A nanobody against a Bacillota ADP-ribose pyrophosphatase

A tryptophan lies on a strand of this ADP-ribose pyrophosphatase from Bacillota, just before a loop bearing a tyrosine and two aspartates. The site thus sets aromatic surface beside negative charge. The binder is a nanobody, altered in successive rounds. All structures and binding effects described here are computed, and none has been measured.

The target sequence: MDREQLSLCFLKKGNTFLLINRNFPPFMGQWNAVGGHKLSSETIEECAIREIYEETNISVQKVELIATFTWNYDDGLGFIFISDLDEKIQTSEFPKQTKEGILDFKSIEWIEHPKNTGIIDDIKLFLIDIYQKKIKNVHYHLTYDRNRLIKAEIKDGLCIK

The starting nanobody: QVQLAESGGGLVQPGGSLRLSCSASGGLYGLGRVGWYRQAPGKQRELVASIRLFPFAKTNYADSVKGRFTISRDNVEKRVYLEMNNLKPEDTAVYYCNAKRLSTHYWGQGTQVTVSS

The predicted pose of the binder on its target:
Amino acid sequence: MDREQLSLCFLKKGNTFLLINRNFPPFMGQWNAVGGHKLSSETIEECAIREIYEETNISVQKVELIATFTWNYDDGLGFIFISDLDEKIQTSEFPKQTKEGILDFKSIEWIEHPKNTGIIDDIKLFLIDIYQKKIKNVHYHLTYDRNRLIKAEIKDGLCIK
Amino acid sequence: QVQLAESGGGLVQPGGSLRLSCSASGGLYGLGRVGWYRQAPGKQRELVASIRLFPFAKTNYADSVKGRFTISRDNVEKRVYLEMNNLKPEDTAVYYCNAKRLSTHYWGQGTQVTVSS
């Protein structure tokens, strides 16, 4: 009944995305999306907006739900959001160190590079799909062996509950 | 099946500290979440703290313990800890380790924490 929900938030400015390199495992030392766990007192959209502020100190007014995902270790449900950042946010002010990790803007060219091992496999997959292939309203099922993504299955339609 | 064993409970004065430990049979691999619940006499079992282990690490705390309790795991992925500081009489309860694999919850037998002068 009470399926755990989490948000994964892509913060876009032009052809760049604000990513975080977290100080803690799993995926410590790799670039990941901003995001977090939904509280019982909020919607998943409110969770996304709150986690963005908590991790980046950036306030956004709205987020767009693009996709959902599940994975083989847990019965939780992930929600993938995108938000366009305000023009006043300057990429030249990054990278920034925070207590959660290092924030930086990464270009789609850097993200999609075939030799790039610094970005988490599923984040790379999602951003290529969303930005380059314009995929939306899909559900991903991710199969991991430890921290290595070994399969991603994609279906049309969101899994909302 | 996952078997959980708690240790570290006891009697402590207000303002004191305790560290609870939980070991999981076979280690933490394959578990999505591990956490601590507590149950005081006459009350419902309540979440104290949890840590999602995969795919994204995230801690969650009950409001009543934020800033005083810390959940963590060891470097070899065998144990989860709850460090409890600035303990209060209302923290008196049986503390249970909980692990989640897919939709299944596993529980330890519990360890008593008593905060009394």

Residues are numbered sequentially along each chain, without an antibody numbering scheme. The starting design, which has no reliably modelled position on the target, is at first the best design so far.

The first round makes the substitution Arg33Gln in CDR1, and its predicted outcome for engagement of the target is essentially no change. Neither version settles into a dependable pose, so no contacts can be compared. Arg33 stays.

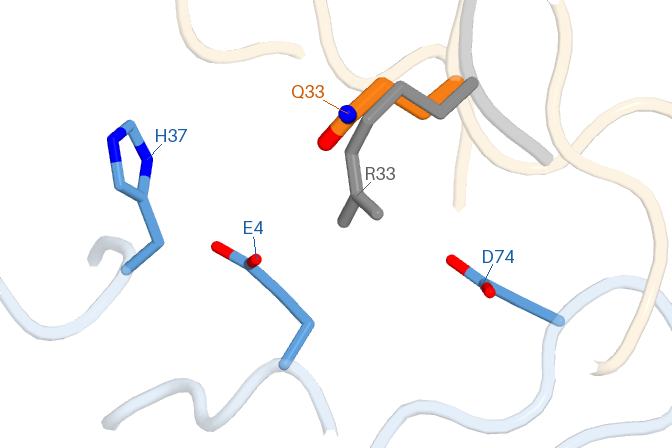
Arg33Gln with target Glu4, His37 and Asp74, showing the old side chain in gray, the new one in orange and the target's residues in blue. These views use one predicted model apiece and draw its polar contacts as dashes; the text follows the consensus of the predictions, so the two can differ.

For Gly32Ala in CDR1 and Leu102Met in CDR3, the modelled binding outcome, with the best design so far as the point of comparison, is a gain. A defined pose appears. Ala32 rests against target Asp74, while Met102 lies along target Tyr73, Asp74 and Asp75 and forms a backbone-to-backbone hydrogen bond with the tyrosine. Alanine may steady its loop and flexible methionine may fit the surface, but their contributions cannot be separated. Both are carried forward.

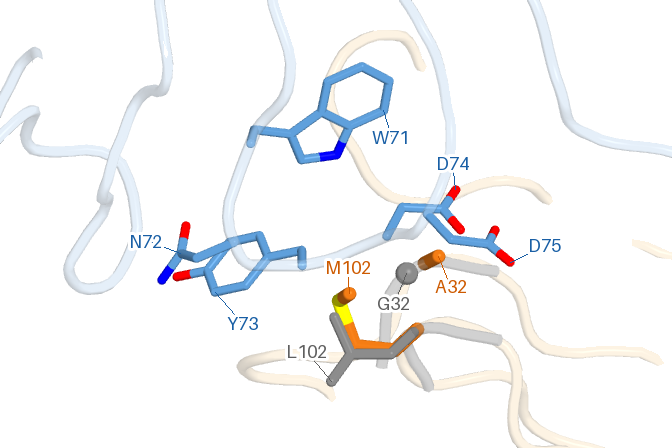
Gly32Ala and Leu102Met with the target's stretch from Trp71 to Asp75.

Next, the Arg101Asp variant in CDR3 is predicted to bind far more weakly than the best design so far. Arg101 only grazes target Tyr73, yet with aspartate the pose becomes uncertain. A plausible cause is the reversal of charge near the target's acidic loop. Arginine is retained.

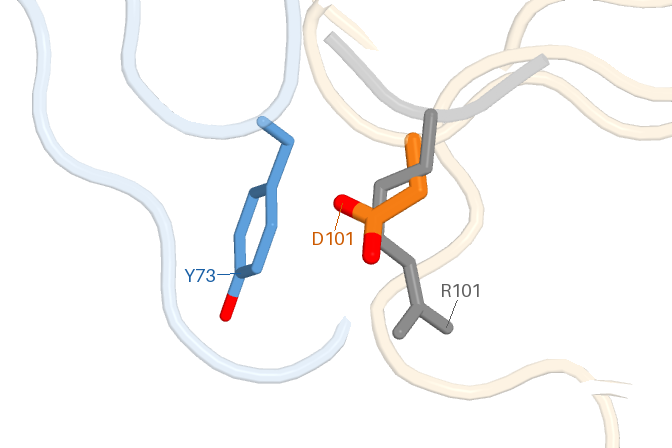
Arg101Asp with target Tyr73.

The computed outcome of Gly30Ser, in CDR1, is about no change. Serine leans on target Tyr73, which glycine merely brushes, and the binder's framework Arg73 gains a hydrogen bond to the backbone of target Pro25. The added contacts bring no clear benefit, and glycine remains.

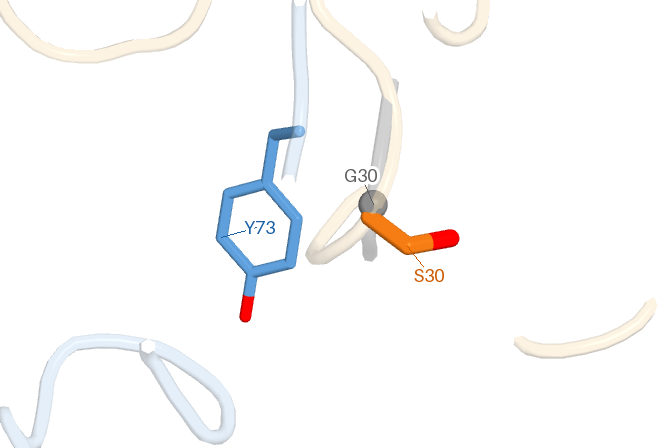
Gly30Ser with target Tyr73.

For Gly30Val, at the same position, the predicted result against the best design so far is a loss. The light touch on target Tyr73 gives way to an unresolved pose. Since serine is tolerated, the branched bulk of valine may crowd the site or strain the loop. Valine is dropped.

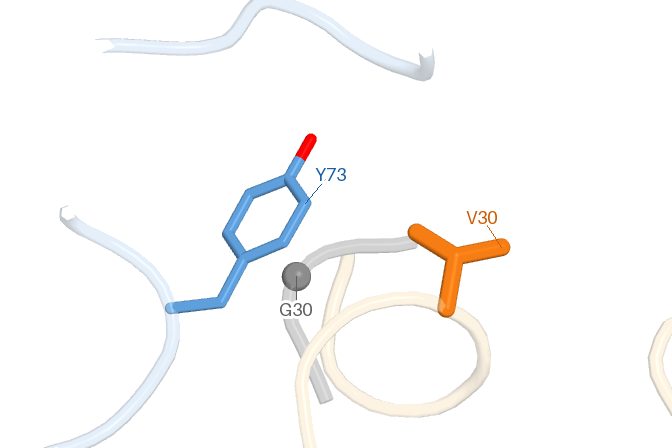
Gly30Val, laid onto the earlier design's pose, with target Tyr73.

The Pro55Leu variant, in CDR2, is expected to bind much more tightly than the best design so far. Proline sits against target Leu6 and Trp71; leucine reaches target Phe69 and hydrogen-bonds through its backbone to target Asn32. The binder's Tyr29 and Phe56 also pick up target Asn147 and Val34, respectively. Leucine probably helps by giving the loop more freedom and a longer nonpolar side chain for this hydrophobic patch. It is kept.

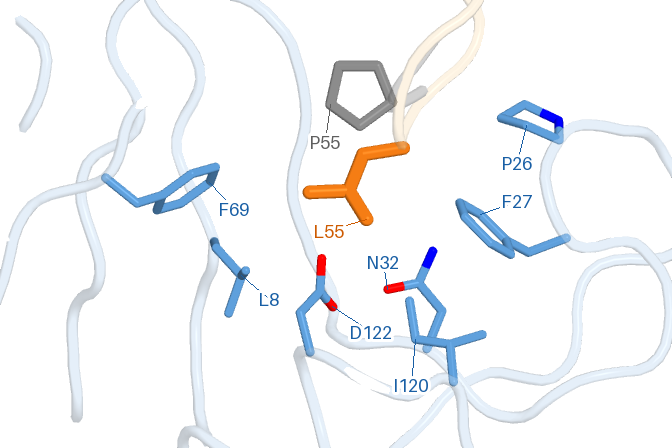
Pro55Leu with target residues including Phe27, Asn32 and Phe69.

The predicted outcome of Ala32Thr in CDR1, together with Lys58Ala in CDR2, is a large loss. Threonine adds target Tyr73 to the existing contact with Asp74, but Ala58 scarcely reaches target His37, against which the lysine lay. The binder's Phe56 leaves target Leu8, although its Arg33 gains a salt bridge to target Glu4. Either crowding at 32 or truncation at 58 could be responsible, and neither substitution survives.

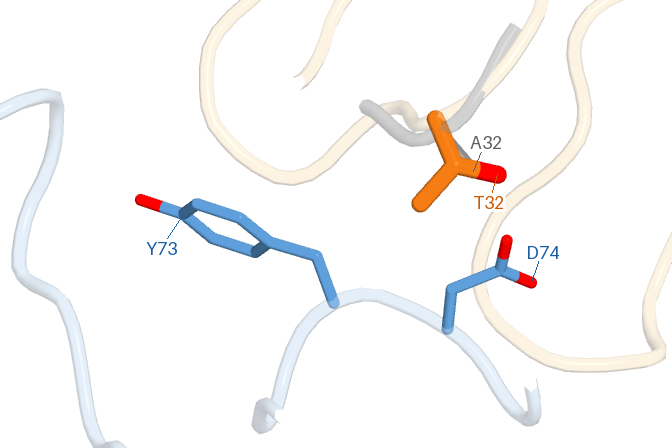
Ala32Thr with target Tyr73 and Asp74.

For Tyr29Trp in CDR1, the modelled comparison with the best design so far is a wash. Both rings lie against target Arg146 and Asn147, so the larger one apparently adds little. New salt bridges from binder Arg52 to target Asp74 and from binder Lys58 to target Glu4 yield no net advantage. Tyrosine stays.

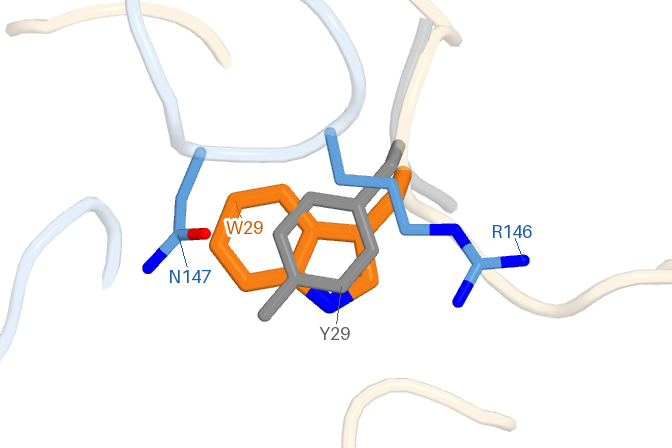
Tyr29Trp with target Arg146 and Asn147.

The Tyr29Glu variant is predicted to bind more weakly than the best design so far. Glutamate keeps the contact with target Arg146, without forming a salt bridge, and gives up Asn147. The bridges seen with tryptophan recur, but binder Lys100 loses its own to target Asp74. Broad coverage seems to serve position 29 better than an opposing charge, and glutamate is set aside.

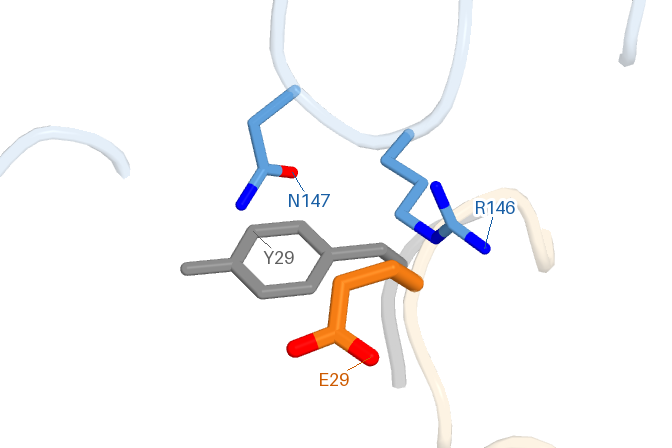
Tyr29Glu with target Arg146 and Asn147.

The computed outcome of Leu31Asn in CDR1 with Leu55Ile in CDR2 is a large loss. Asn31 presses on target Tyr73, which leucine only skims, and hydrogen-bonds to the backbone of target Arg146. Ile55 preserves the leucine's contacts and adds target Leu8 and Asp122. Elsewhere salt bridges form, while binder Tyr29 loses target Asn147 and binder Ala32 loses target Asp74. These mixed changes do not explain so steep a decline. Both leucines remain.

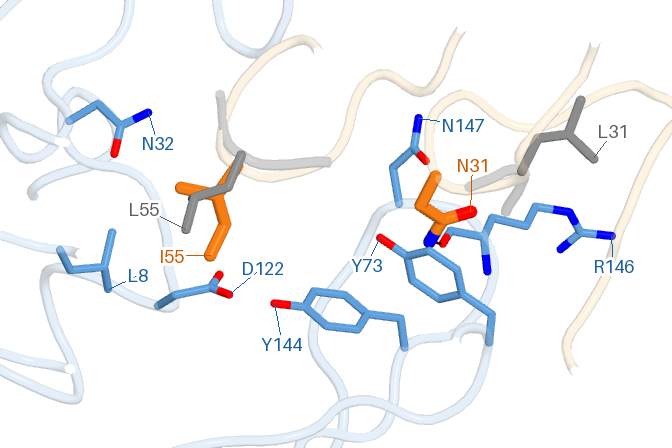
Leu31Asn and Leu55Ile with target residues including Leu8, Asn32, Tyr73, Asp122 and Arg146.

For Phe54His in CDR2, the predicted binding outcome relative to the best design so far is a loss. Phenylalanine nestles among target Trp71, Tyr73 and Tyr144. Histidine keeps the tyrosines but trades Trp71 for Phe27, and binder Leu55 loses its hydrogen bond to target Asn32. A smaller, more polar ring probably suits this aromatic cluster less well, and Phe54 is retained.

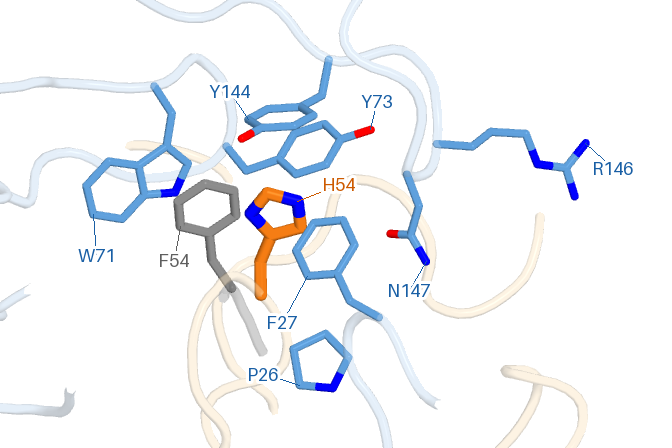
Phe54His with target residues including Phe27, Trp71, Tyr73 and Tyr144.

A variant combining Tyr29Arg and Val34Ala in CDR1 with Lys100Arg in CDR3 is expected to bind more tightly than the best design so far. Arg29 covers target Arg146 and Asn147 as tyrosine did, despite the like charge. Binder position 34 makes no lasting contact in either form. Arg100 forms a salt bridge with target Asp74, whereas lysine also reached Asp75. The binder's framework Asn75 and Glu77 now meet target Met28 and Pro25, respectively, which may account for some of the gain. No substitution can be credited alone, and all three go forward.

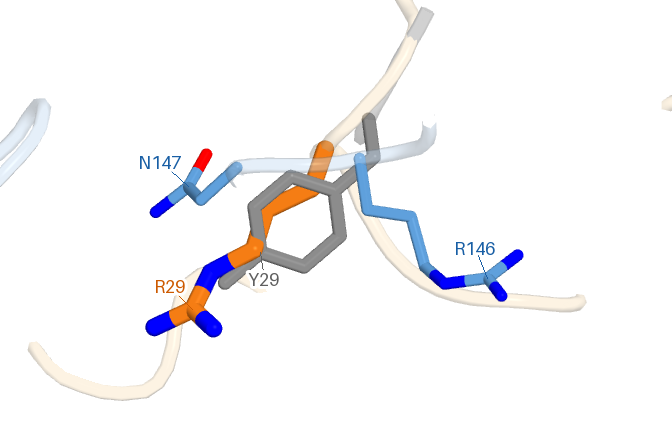
Tyr29Arg with target Arg146 and Asn147.

The modelled outcome of Gly30Glu in CDR1 with Leu53Phe in CDR2 is a loss. Where glycine grazes target Tyr73 and Arg146, glutamate hydrogen-bonds to the backbone of target Asp145 and Arg146, bringing its charge close to that aspartate. Phe53 covers target Pro25 and Pro26, going beyond leucine's faint contact with Pro26, but binder Arg73 comes away from Pro25. Repulsion or displacement may outweigh the new contacts, and the pair is discarded.

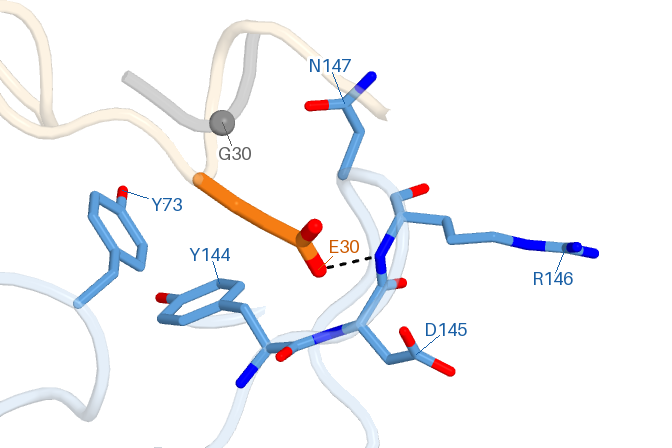
Gly30Glu with target residues including Tyr73, Asp145 and Arg146.

For Ala32Ser in CDR1 with Leu55Pro in CDR2, the predicted result against the best design so far is a loss. Serine keeps target Asp74 and adds a hydrogen bond to the backbone of target Tyr73. Proline returns to target Leu6 and Trp71, giving up leucine's contacts with Phe27, Phe69 and Asn32, and binder Arg100 loses its salt bridge. The earlier comparison at position 55 makes proline the likelier cause. Neither is adopted.

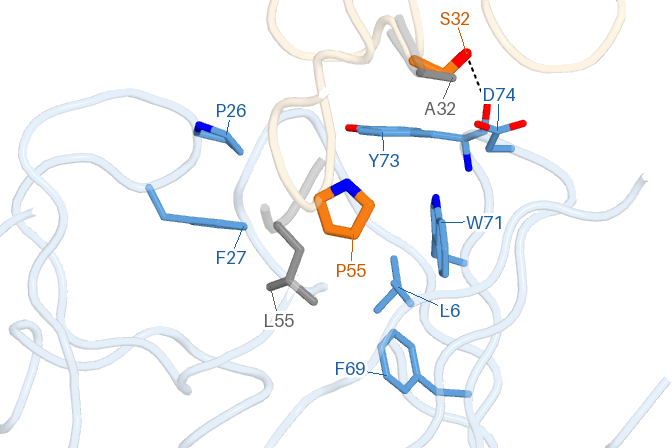
Ala32Ser and Leu55Pro with target residues including Leu6, Phe69, Trp71, Tyr73 and Asp74.

The Phe54Ile variant, in CDR2, is predicted to bind far more weakly than the best design so far. Phenylalanine here contacts target Phe27, Trp71, Tyr73 and Tyr144, whereas isoleucine leaves no trustworthy pose. Taken with the histidine result, this suggests that the cluster needs a ring that is both flat and nonpolar. Phe54 stays.

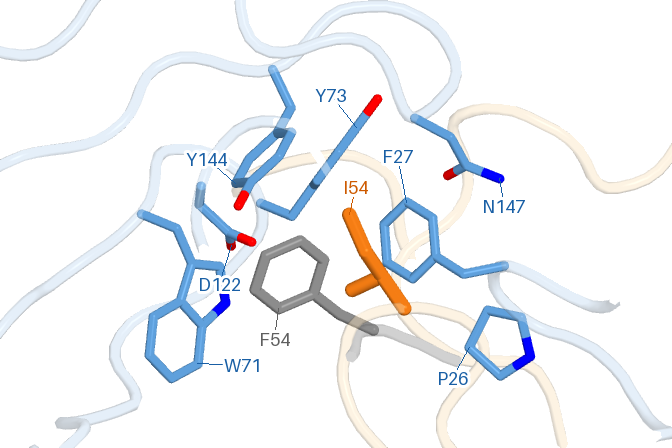
Phe54Ile with target residues including Phe27, Trp71, Tyr73 and Tyr144.

The computed outcome of Arg29Ala in CDR1 with Phe56Gly in CDR2 is a large loss. Ala29 keeps target Arg146 but not Asn147. Phe56 lies against target Leu8, Arg22 and the stretch from Val34 to Gly36, with a backbone hydrogen bond to His37; glycine only skims target Pro26. Removing the ring probably leaves a sizeable gap, although its effect is not isolated. Both substitutions are rejected.

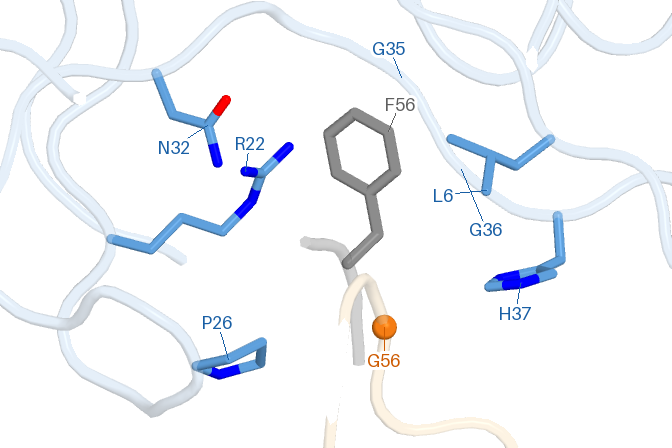
Phe56Gly with target residues including Arg22, Pro26, Gly35, Gly36 and His37.

For Leu53Ser, Phe54Leu and Leu55Trp, all in CDR2, the predicted outcome against the best design so far is a loss. Position 53 remains barely in reach of target Pro26. Leu54 keeps target Trp71 but exchanges the other aromatics for Leu6 and Asp74. Trp55 spreads over target Leu8, Phe69, Trp71 and Leu142 and hydrogen-bonds to Asp122, while the binder's framework slips off target Pro25. The larger footprint at 55 may fail to repay the missing ring at 54. None is kept.

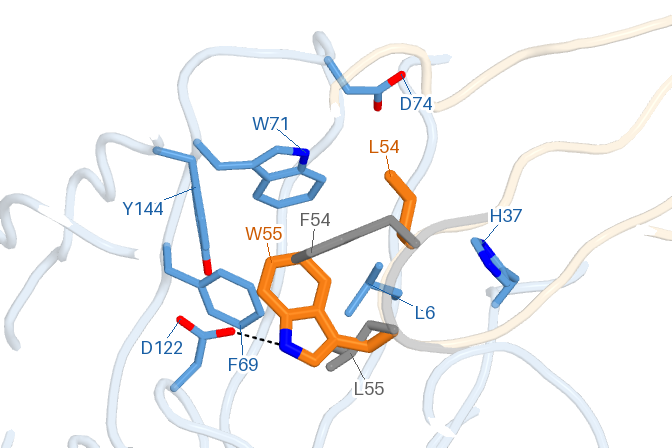
Phe54Leu and Leu55Trp with target residues including Leu6, Phe69, Trp71, Asp122 and Tyr144.

The Arg52Val variant, in CDR2, is expected to bind more tightly than the best design so far. Valine maintains the contact with target His37 but surrenders arginine's salt bridge to target Glu4. Binder Leu55 shifts from target Phe69 and Asn32 onto Leu6 and Trp71, binder Phe56 leaves target Leu8, and binder Ala32 gains target Tyr73. A compact side chain may let the loop settle more favorably, though the contacts alone do not settle why. Valine is kept.

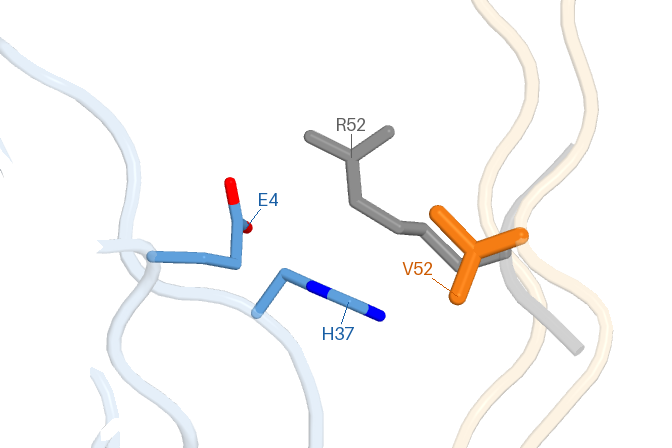
Arg52Val with target Glu4 and His37.

This design is the best overall, with a confidently modelled interface and far better predicted binding than the start. It carries Tyr29Arg, Gly32Ala, Val34Ala, Arg52Val, Pro55Leu, Lys100Arg and Leu102Met.

The final sequence: QVQLAESGGGLVQPGGSLRLSCSASGGLRGLARAGWYRQAPGKQRELVASIVLFLFAKTNYADSVKGRFTISRDNVEKRVYLEMNNLKPEDTAVYYCNARRMSTHYWGQGTQVTVSS

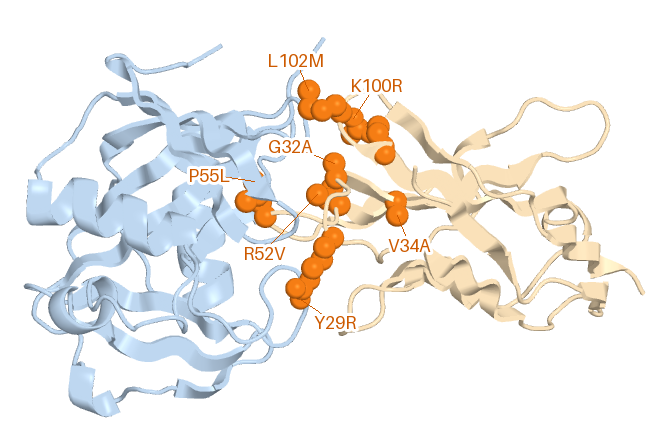
The whole final complex, with the target in pale blue, the binder in pale orange and side chains that differ from the start as orange spheres.

The predictions favor a nonpolar CDR2 at the heart of the interface. Binder position 54 does best as phenylalanine, among target Phe27, Trp71, Tyr73 and Tyr144. Leucine is preferred at 55, over target Leu6 and Trp71, and its earlier hydrogen bond appears dispensable. Phe56 covers target Arg22, Gly35 and Gly36, although the evidence for needing its ring comes from a combined change. Compact valine suits 52, beside target His37, with Lys58 supplying the salt bridge to target Glu4.

Along the target's loop from Asn72 to Asp75, the favored designs carry positive charge at binder positions 100 and 101, methionine at 102 and small alanine at 32. Position 29 favors a long or broad side chain spanning target Arg146 and Asn147, and position 30 glycine or serine. The binder's framework adds contacts at target Pro25 and Met28.

The predictions argue against acidic residues at binder positions 29, 101 and possibly 30, valine at 30, histidine or an aliphatic side chain at 54, and proline at 55. Extra hydrogen bonds and salt bridges often accompany unchanged or weaker predicted binding here, so they are a poor reason to disturb the fit against the target's aromatic cluster.